# Fitting a nanobody to the strand face of an HPr domain

The site on this HPr domain-containing protein from Paenibacillaceae poses a problem of mixed chemistry. Its strands display positive, negative and hydrophobic side chains close together, so a group that suits one residue may sit uncomfortably beside the next.

Target sequence: MRVHEFVIAADFTREDLARLSSESARFRSDIKLEFAHGDGINIVDVKSLLGMLLLPIRSGTRVMLRVKGKDEEEAFLHMLELLEKE

Starting nanobody (VHH): EVQLVESGGGLVQPGGSLTLSCAASGFTSDNYDDAWYRQAPGKKRELVAGIDTDGDPYYMDSVKGRFTISRDNAKNSVYLQMNSLRAEDTAVYYCARVVLIGGGTYTVTHWGQGTLVTVSS

A model of the two together, with the target as the first chain:
């Protein structure tokens, strides 16, 4: 299992979120994002377009990327590159 | 009715150790993650460590190498061993259960009452 904590640098557009979801579907691994919002905790399966589009991910949000599966190393590096956009 | 009860918090000196326990009861499902969160005064509640439905642990960078999460399914209990404690670890620690609710969304369905850990000289 690969995990990484980082801070979102820029707001994601709806197109960005849709791309994250579609790119994550290339991998067999489970790919999740966890972050706090208000007093609640949000956890989304990145492969779920509906889940991704409904979440309030903004610049400055601390997130944890969690990747687990047969291809977790490749999936982790690919998704981390997309998530750490300028 | 699902209940989660934390224990083991207290006052400890920097460099010290504590073990937190979370006893669970009333469960009807065996497909969930268990996690420890913490909330320091004036801060948002944050993930500390979790253990997934397969029993695989994961840790935030701030505690990796110092904290160890474990689960005993026979006792329906989750533990957090905290070593090399620092002042910044001072917080109320919460046990939580994370369940898939559909559409790829997961939520914390059950929280414990919290147990206070104070790290001070």
């Amino acid at each position: 299992m690969r995990v990484h904590e980082f801070v979102i640098a820029a707001d994601f557009t709806r197109e960005d979120l849709a791309r994250l979801s579609s790119e994550s579907a290339r991998f067999r691994s489970d790919i999740k994002l966890e972050f706090a919002h208000g007093d609640g905790i949000n956890i989304v399966d990145v492969k779920s377009l509906l889940g991704m589009l409904l979440l309030p991910i903004r610049s400055g949000t601390r997130v944890m990327l969690r990747v687990k599966g047969k291809d977790e190393e490749e999936a982790f590096l690919h998704m981390l590159e997309l998530l750490e956009k300028e | 009715e699902v209940q989660l009860v934390e224990s083991g918090g207290g006052l400890v000196q920097p460099g010290g150790s504590l073990t937190l326990s979370c006893a669970a009861s009333g469960f009807t499902s065996d497909n969930y993650d268990d996690a420890w969160y913490r909330q320091a005064p004036g801060k948002k509640r944050e993930l500390v460590a979790g253990i997934d439905t397969d029993g695989d642990p994961y840790y935030m960078d701030s505690v990796k190498g110092r904290f160890t999460i474990s689960r005993d399914n026979a006792k329906n209990s989750v533990y957090l061993q905290m070593n090399s404690l620092r002042a910044e670890d001072t917080a109320v620690y919460y046990c939580a259960r994370v369940v898939l609710i559909g559409g790829g969304t997961y939520t914390v369905t059950h929280w414990g009452q919290g147990t206070l850990v104070t790290v001070s000289s």

All structures, and the direction of every shift in binding, were predicted by computation and never confirmed by measurement. Numbering is sequential along each chain, not by an antibody scheme. Target residues are always labelled as such, and all others belong to the binder.

In the starting model, D33 in CDR1 formed a salt bridge with target R66, while D52, D54 and D56 in CDR2 paired with target K68. Y58 lay against target M1, M64 and R66. Framework residues Y37 and W111 covered target I41, and V98 and Y106 in CDR3 met target I43. In each round, a script made changes to the best design so far, called the template.

## The CDR loops and the target's basic patch

In round 1, Y58S/G103Y was predicted to be strongly detrimental to binding relative to the template. Y58 had hydrogen-bonded to target R66 as well as packing there, and the G103 backbone had bonded to target S48. The variant could not be placed reliably on the target. Losing the aromatic ring at 58 was a plausible cause, though tyrosine at 103 may also have strained CDR3.

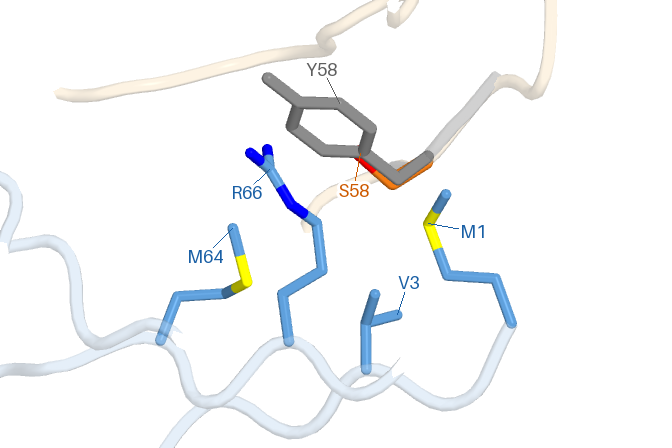
Y58S is laid onto the earlier pose near target M1, V3, M64 and R66, with the old side chain gray, the new one orange and target residues blue. In every panel, a dashed line is a polar contact in that particular model; the text goes by what most predictions agree on, which may be fewer bonds.

In round 2, predicted binding by D33S/D54T/G104R trailed far behind the template. The changes removed acids that had paired with target R66 and K68, along with a glycine whose backbone had bonded to that of target D45. No dependable complex emerged, but a more positive binder would be expected to suit this basic patch poorly.

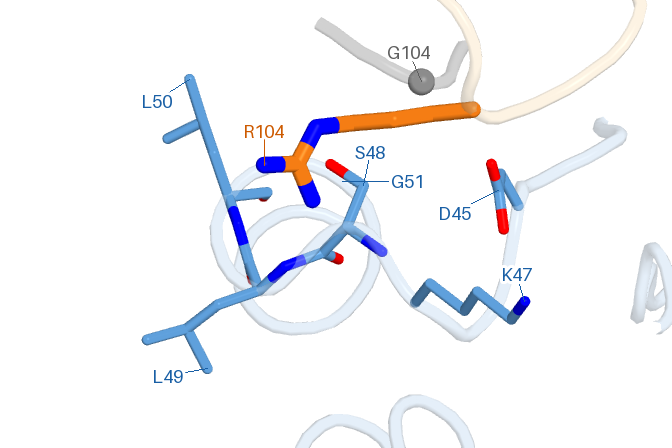
G104R is overlaid on the earlier pose beside target D45, K47 and S48.

In round 3, the modelled affinity of D54W/T107M sank far below the template's. D54 had formed a salt bridge with target K68, whereas T107 had only grazed target I41. The new placement was uncertain, so the cost of trading a small acid for a bulky ring could only be inferred.

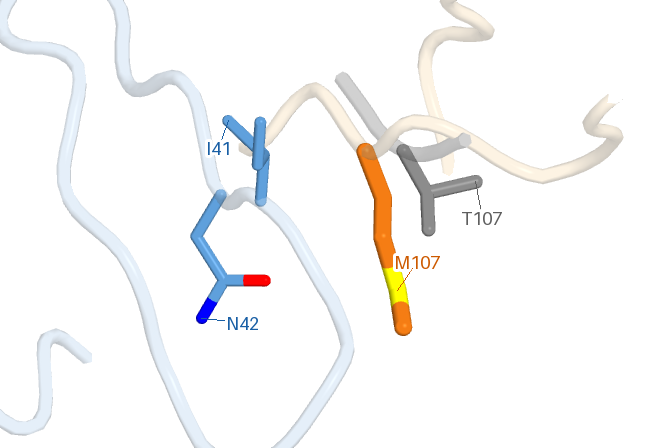
T107M is shown with target I41 and N42.

In round 4, the computed binding call for D33E/T107S was a gain. E33 kept the salt bridge to target R66, added one to target K32 and rested against target I43, although it also approached the like charge of target E34. S107 hydrogen-bonded to the backbone of target I41, and Y58 gained a bond to target E34, while G103 lost its bond to target S48. Glutamate's longer reach may have helped, but neither change was tested alone. This variant became the template.

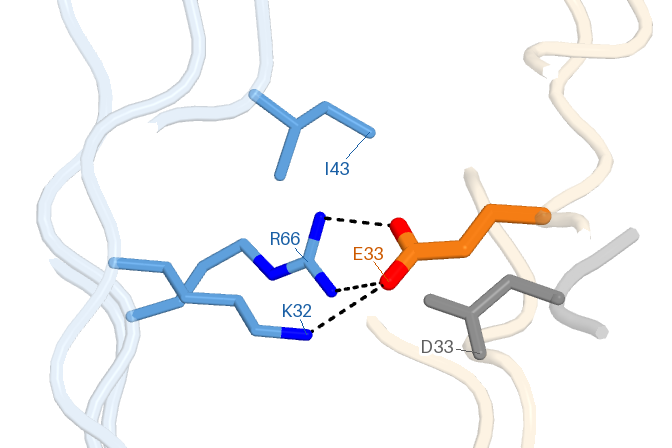
D33E is shown with target K32, I43 and R66.

In round 5, modelling of E33Y/D54N placed it far below the template, with no trustworthy pose. Neither replacement carried a charge, so the former salt bridges to target K32, R66 and K68 could not be made from these positions. Neutral polar groups were probably inadequate substitutes.

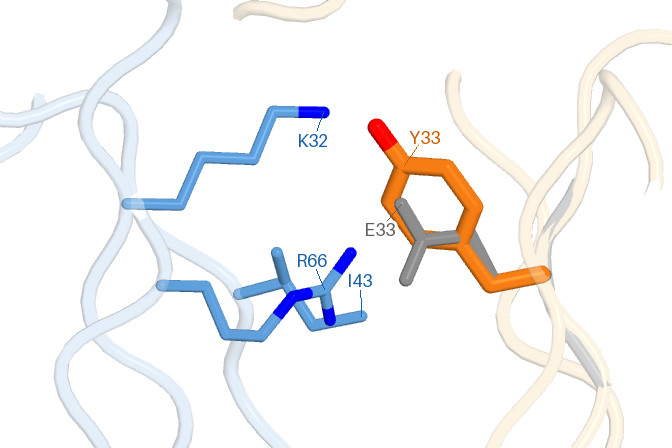
E33Y is superimposed on the earlier pose near target K32, I43 and R66.

## CDR3 and the target's isoleucines

In round 6, V98W/S107I was predicted to be detrimental to binding. W98 retained valine's packing against target I41 and I43 and bonded to the backbone of target I41. I107 exchanged serine's bond to that backbone for contact with target I43. Elsewhere, E33 lost touch with target I43 and T109 with target G40, suggesting that the added bulk displaced its neighbours.

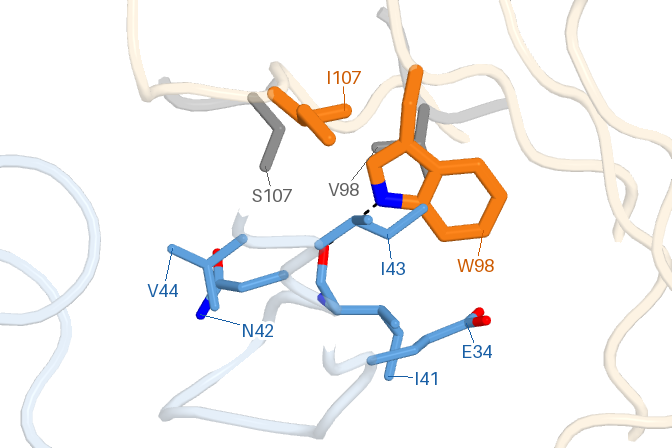
V98W/S107I appears with target E34, I41 and I43.

## CDR2 around target R66 and K68

In round 7, computed binding by D54E/Y58M fell far short of the template. E54 still paired with target K68. M58 stayed against target M1 and R66, but lacked tyrosine's contact with target V3 and its hydrogen bonds to target E34 and R66. The contacts cast more suspicion on position 58 without clearing the longer acid.

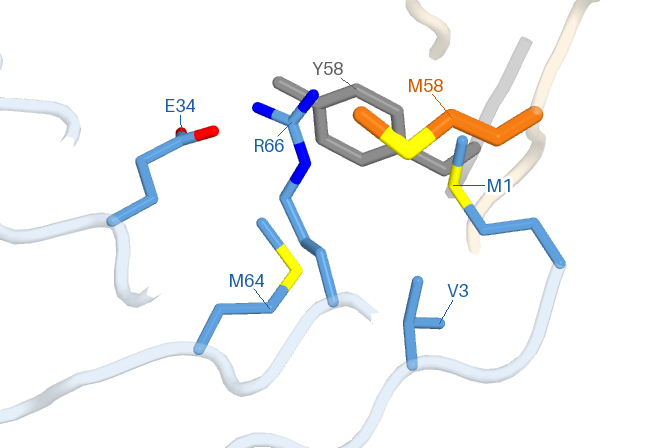
Y58M is shown among target M1, V3, E34, M64 and R66.

In round 8, the expected affinity of D52E/Y59V dropped far below the template's. E52 kept the salt bridge to target K68 and also reached target R66 and M1, while position 59 remained at the fringe of target V3. CDR3 gained backbone bonds, but E33 lost its contacts with target K32 and I43. This mixed exchange did not readily explain so large a loss.

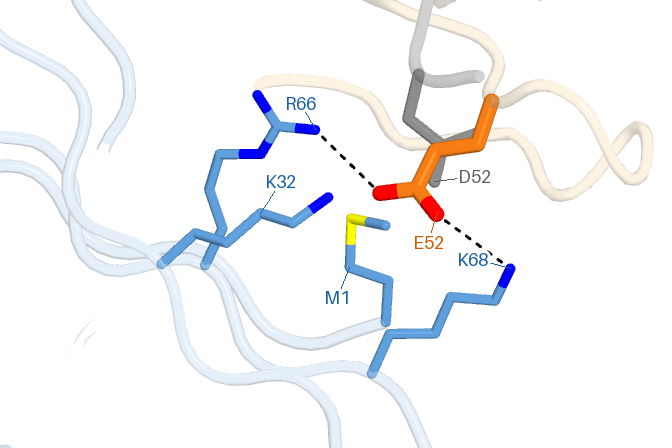
D52E appears beside target M1, K32, R66 and K68.

In round 9, the prediction for D52W/Y58L was a large loss of binding, and the complex could not be modelled reliably. Tryptophan could not reproduce the salt bridge to target K68, nor leucine the hydrogen bonds to target E34 and R66. Hydrophobic replacements probably left these charged groups poorly partnered.

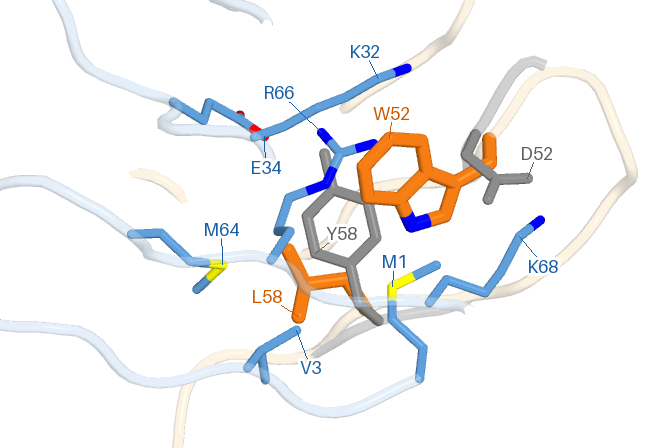
D52W/Y58L is laid onto the earlier pose near target M1, E34, R66 and K68.

In round 10, modelling put D52P/D54L far below the template and found no convincing pose. Both aspartates had paired with target K68. Removing them presumably dismantled most of the acidic cradle around that lysine, and proline may also have bent the loop.

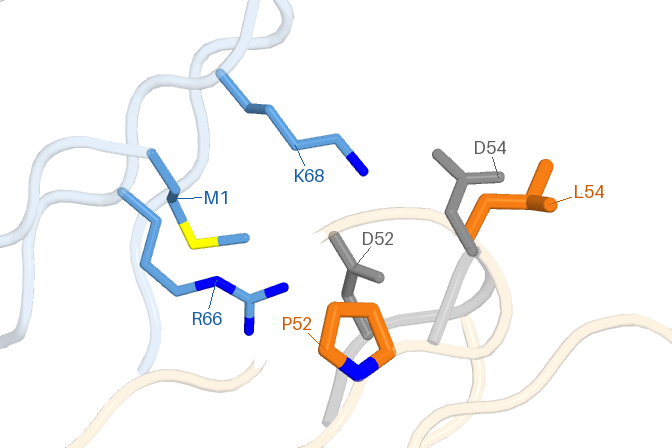
D52P/D54L is overlaid on the earlier pose beside target M1, R66 and K68.

## The centre of the site, around target E34 and I43

In round 11, V98R/G104F was predicted to be beneficial for binding. R98 preserved valine's packing against target I41 and I43 and added a salt bridge to target E34, despite lying near the positive target R66. Arginine's hydrocarbon stem and charged tip seemed suited to this mixed surface. Position 104 moved from glancing contact with target I43 and D45 to glancing contact with target S48, and its contribution was not isolated. Both changes entered the template.

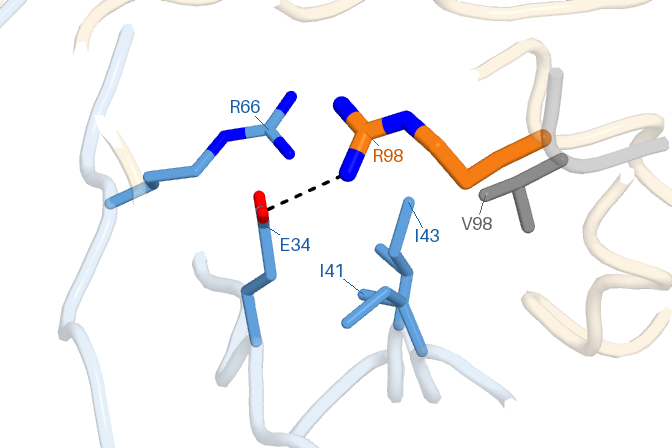
V98R is shown with target E34, I41, I43 and R66.

In round 12, predicted binding by E33P/R98M/T105I lagged far behind the new template. The changes removed the charges that had linked E33 to target K32 and R66, and R98 to target E34. T105 had only skimmed target I43, V44 and D45. With no reliable structure to inspect, lost charge pairing and distortion by proline both remained possible causes.

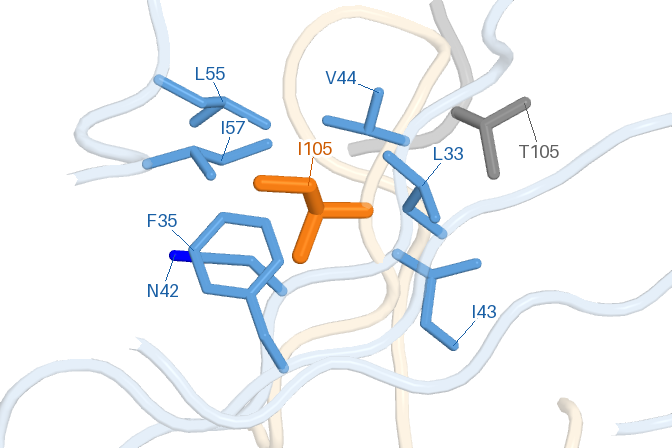
T105I is superimposed on the earlier pose near target N42, I43 and V44.

In round 13, the computed affinity of E33Q/D56L/L100Y sank far below the template's. Q33 offered a hydrogen bond to target R66 in place of salt bridges, and L56 lost aspartate's hold on target K68. Y100 lay against target I43, as leucine had. The binder shifted, and Y37 parted from target E34 and I41, perhaps because the acids had helped set its orientation.

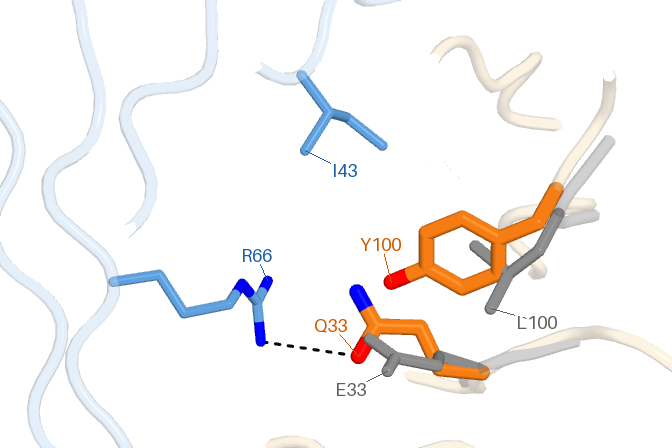
E33Q/L100Y appears with target I43 and R66, with the old binder laid onto the new pose.

In round 14, the predicted binding call for L100F/S107T was a loss. F100 maintained contact with target I43, and T107 bonded to the backbone of target I41 through its own backbone. The pose moved, however, separating Y37 from target E34 and I41 and bringing the binder's K64 near the like charge of target R2. That rearrangement may have outweighed the new hydrogen bonds made by T105 and Y106.

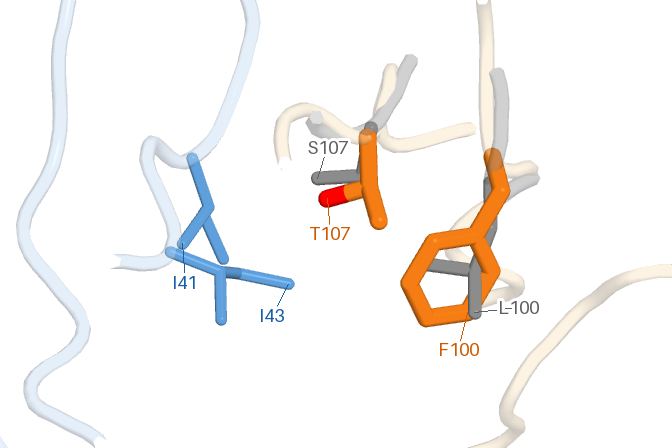
L100F/S107T appears with target I41 and I43, with the old binder laid onto the new pose.

## Binder position 58 and the CDR3 loop

In round 15, modelling placed Y58F/R98Q far below the template. F58 preserved the ring's packing but, lacking a hydroxyl, lost the hydrogen bonds to target E34 and R66. Q98 bonded to the backbone of target I41 while giving up the salt bridge to target E34 and the contact with target I43. Each change thus took a partner from target E34, which may explain the size of the loss.

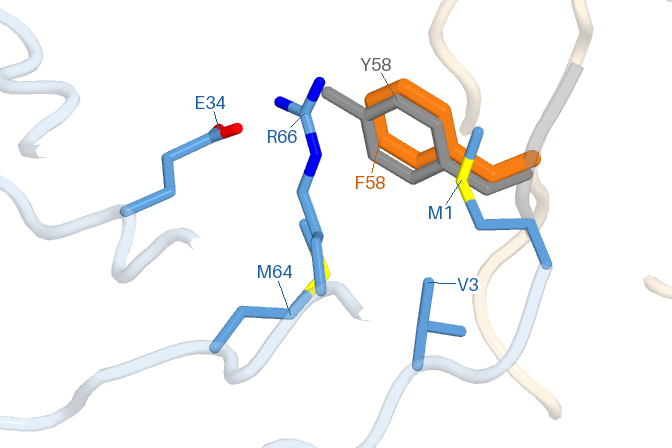
Y58F is shown with target M1, V3, E34, M64 and R66.

In round 16, Y58F/F104G/S107A was predicted to be roughly neutral for binding, and the template was kept. F58 again packed without hydrogen-bonding, G104 made only light contacts, and A107 lost the bond to the backbone of target I41. With R98 present, the hydroxyls at 58 and 107 appeared dispensable in this combination, although opposing effects could have cancelled.

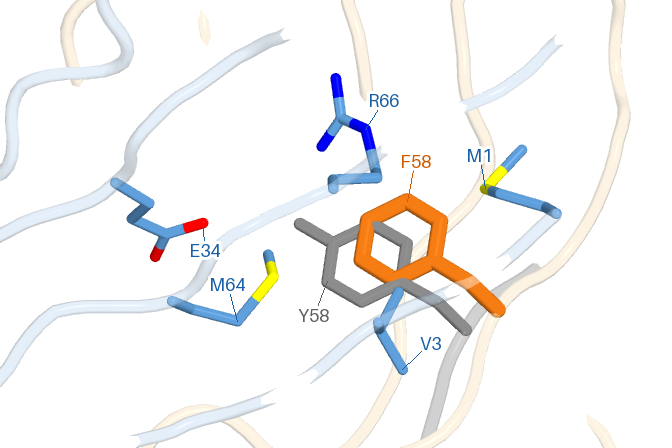
Y58F appears among target M1, V3, E34, M64 and R66.

In round 17, modelled binding by Y58F/G102D/F104G trailed the template. F58 kept its packing without the hydroxyl's bonds, G104 brushed target I43, and position 102 had no lasting contact before or after. Y37 lost its bond to target E34, and R98 its packing on target I41. Any effect of the new aspartate was probably indirect, perhaps through loop shape.

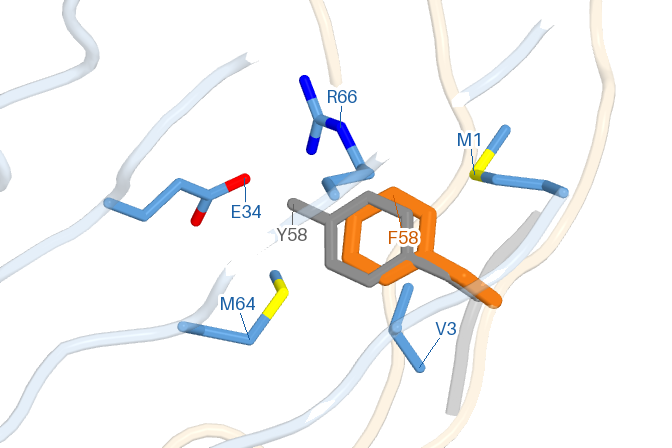
Y58F is drawn beside target M1, V3, E34, M64 and R66.

## CDR3 along target I41 to D45

In round 18, the expected affinity of R98E/T105V fell far below the template's. V105 packed against target I43 and D45, which threonine had only grazed. E98, however, put a negative charge beside target E34, where arginine had formed a salt bridge. Turning attraction into repulsion was the likeliest explanation.

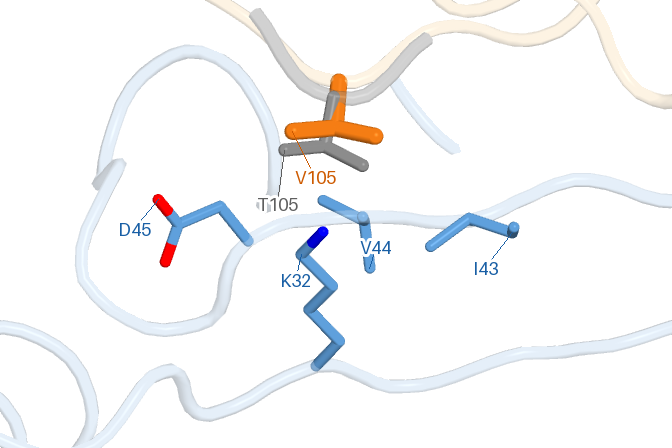
T105V is shown with target K32, I43, V44 and D45.

In round 19, the computed binding call for L100F/S107T/V108L was a gain, and the variant became the template. F100 rested on target I43 as leucine had, and the hydrogen bond from position 107 moved from the backbone of target I41 to that of target I43. Only V108L distinguished this variant from that of round 14, so it turned a predicted loss into a gain in this setting. Yet neither valine nor leucine at 108 held a steady contact with the target. The contacts did not explain the effect, which may have worked through the conformation of CDR3.

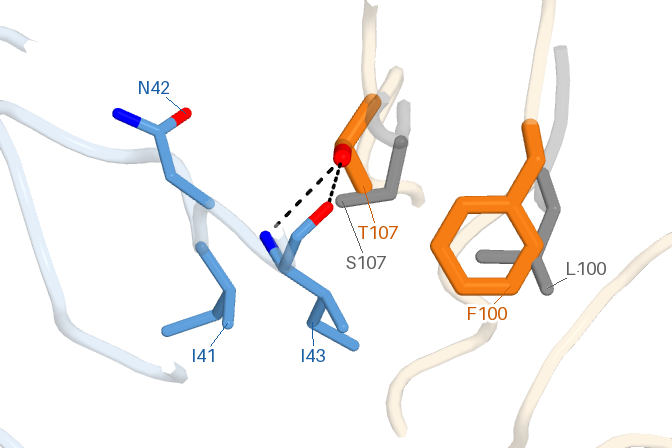
L100F/S107T is shown with target I41, N42 and I43.

## The whole interface

The round 19 design was the best overall, with a confidently modelled interface and predicted binding far better than at the start. It carried D33E/V98R/L100F/G104F/V108L, with position 107 back at its original threonine.

Final sequence: EVQLVESGGGLVQPGGSLTLSCAASGFTSDNYEDAWYRQAPGKKRELVAGIDTDGDPYYMDSVKGRFTISRDNAKNSVYLQMNSLRAEDTAVYYCARRVFIGGFTYTLTHWGQGTLVTVSS

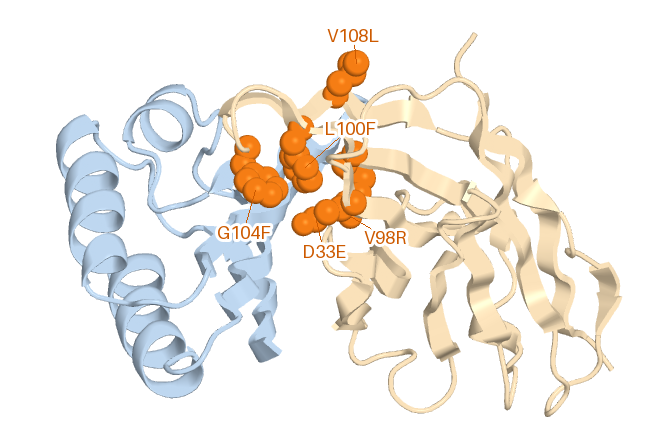
The final complex is shown with the target pale blue, the binder pale orange and the side chains that differ from the start as orange spheres.

The predictions favored acids facing the target's basic patch: glutamate at 33 for target R66, and aspartates at 52, 54 and 56 around target K68. They also favored an aromatic ring at 58 over target M1, V3, M64 and R66. Tyrosine added hydrogen bonds there, although phenylalanine was tolerated in one combination. At 98, the preferred designs had arginine, which could lie across target I41 and I43 while pairing with target E34.

Around that charged core, the favored design covered target I41 with Y37 and W111 and target I43 with F100, while T107 and T109 bonded to the target's backbone. The F100/T107 pair was favored only alongside L108, so a position without direct contact also deserved attention.

The things to avoid, by these predictions, were neutralizing the acids, removing the ring at 58 and replacing R98 with a neutral or negative side chain. Even the variants that lengthened a CDR2 aspartate to glutamate fared poorly. Because the changes came in groups, these preferences were better supported as combinations than as rules for single residues.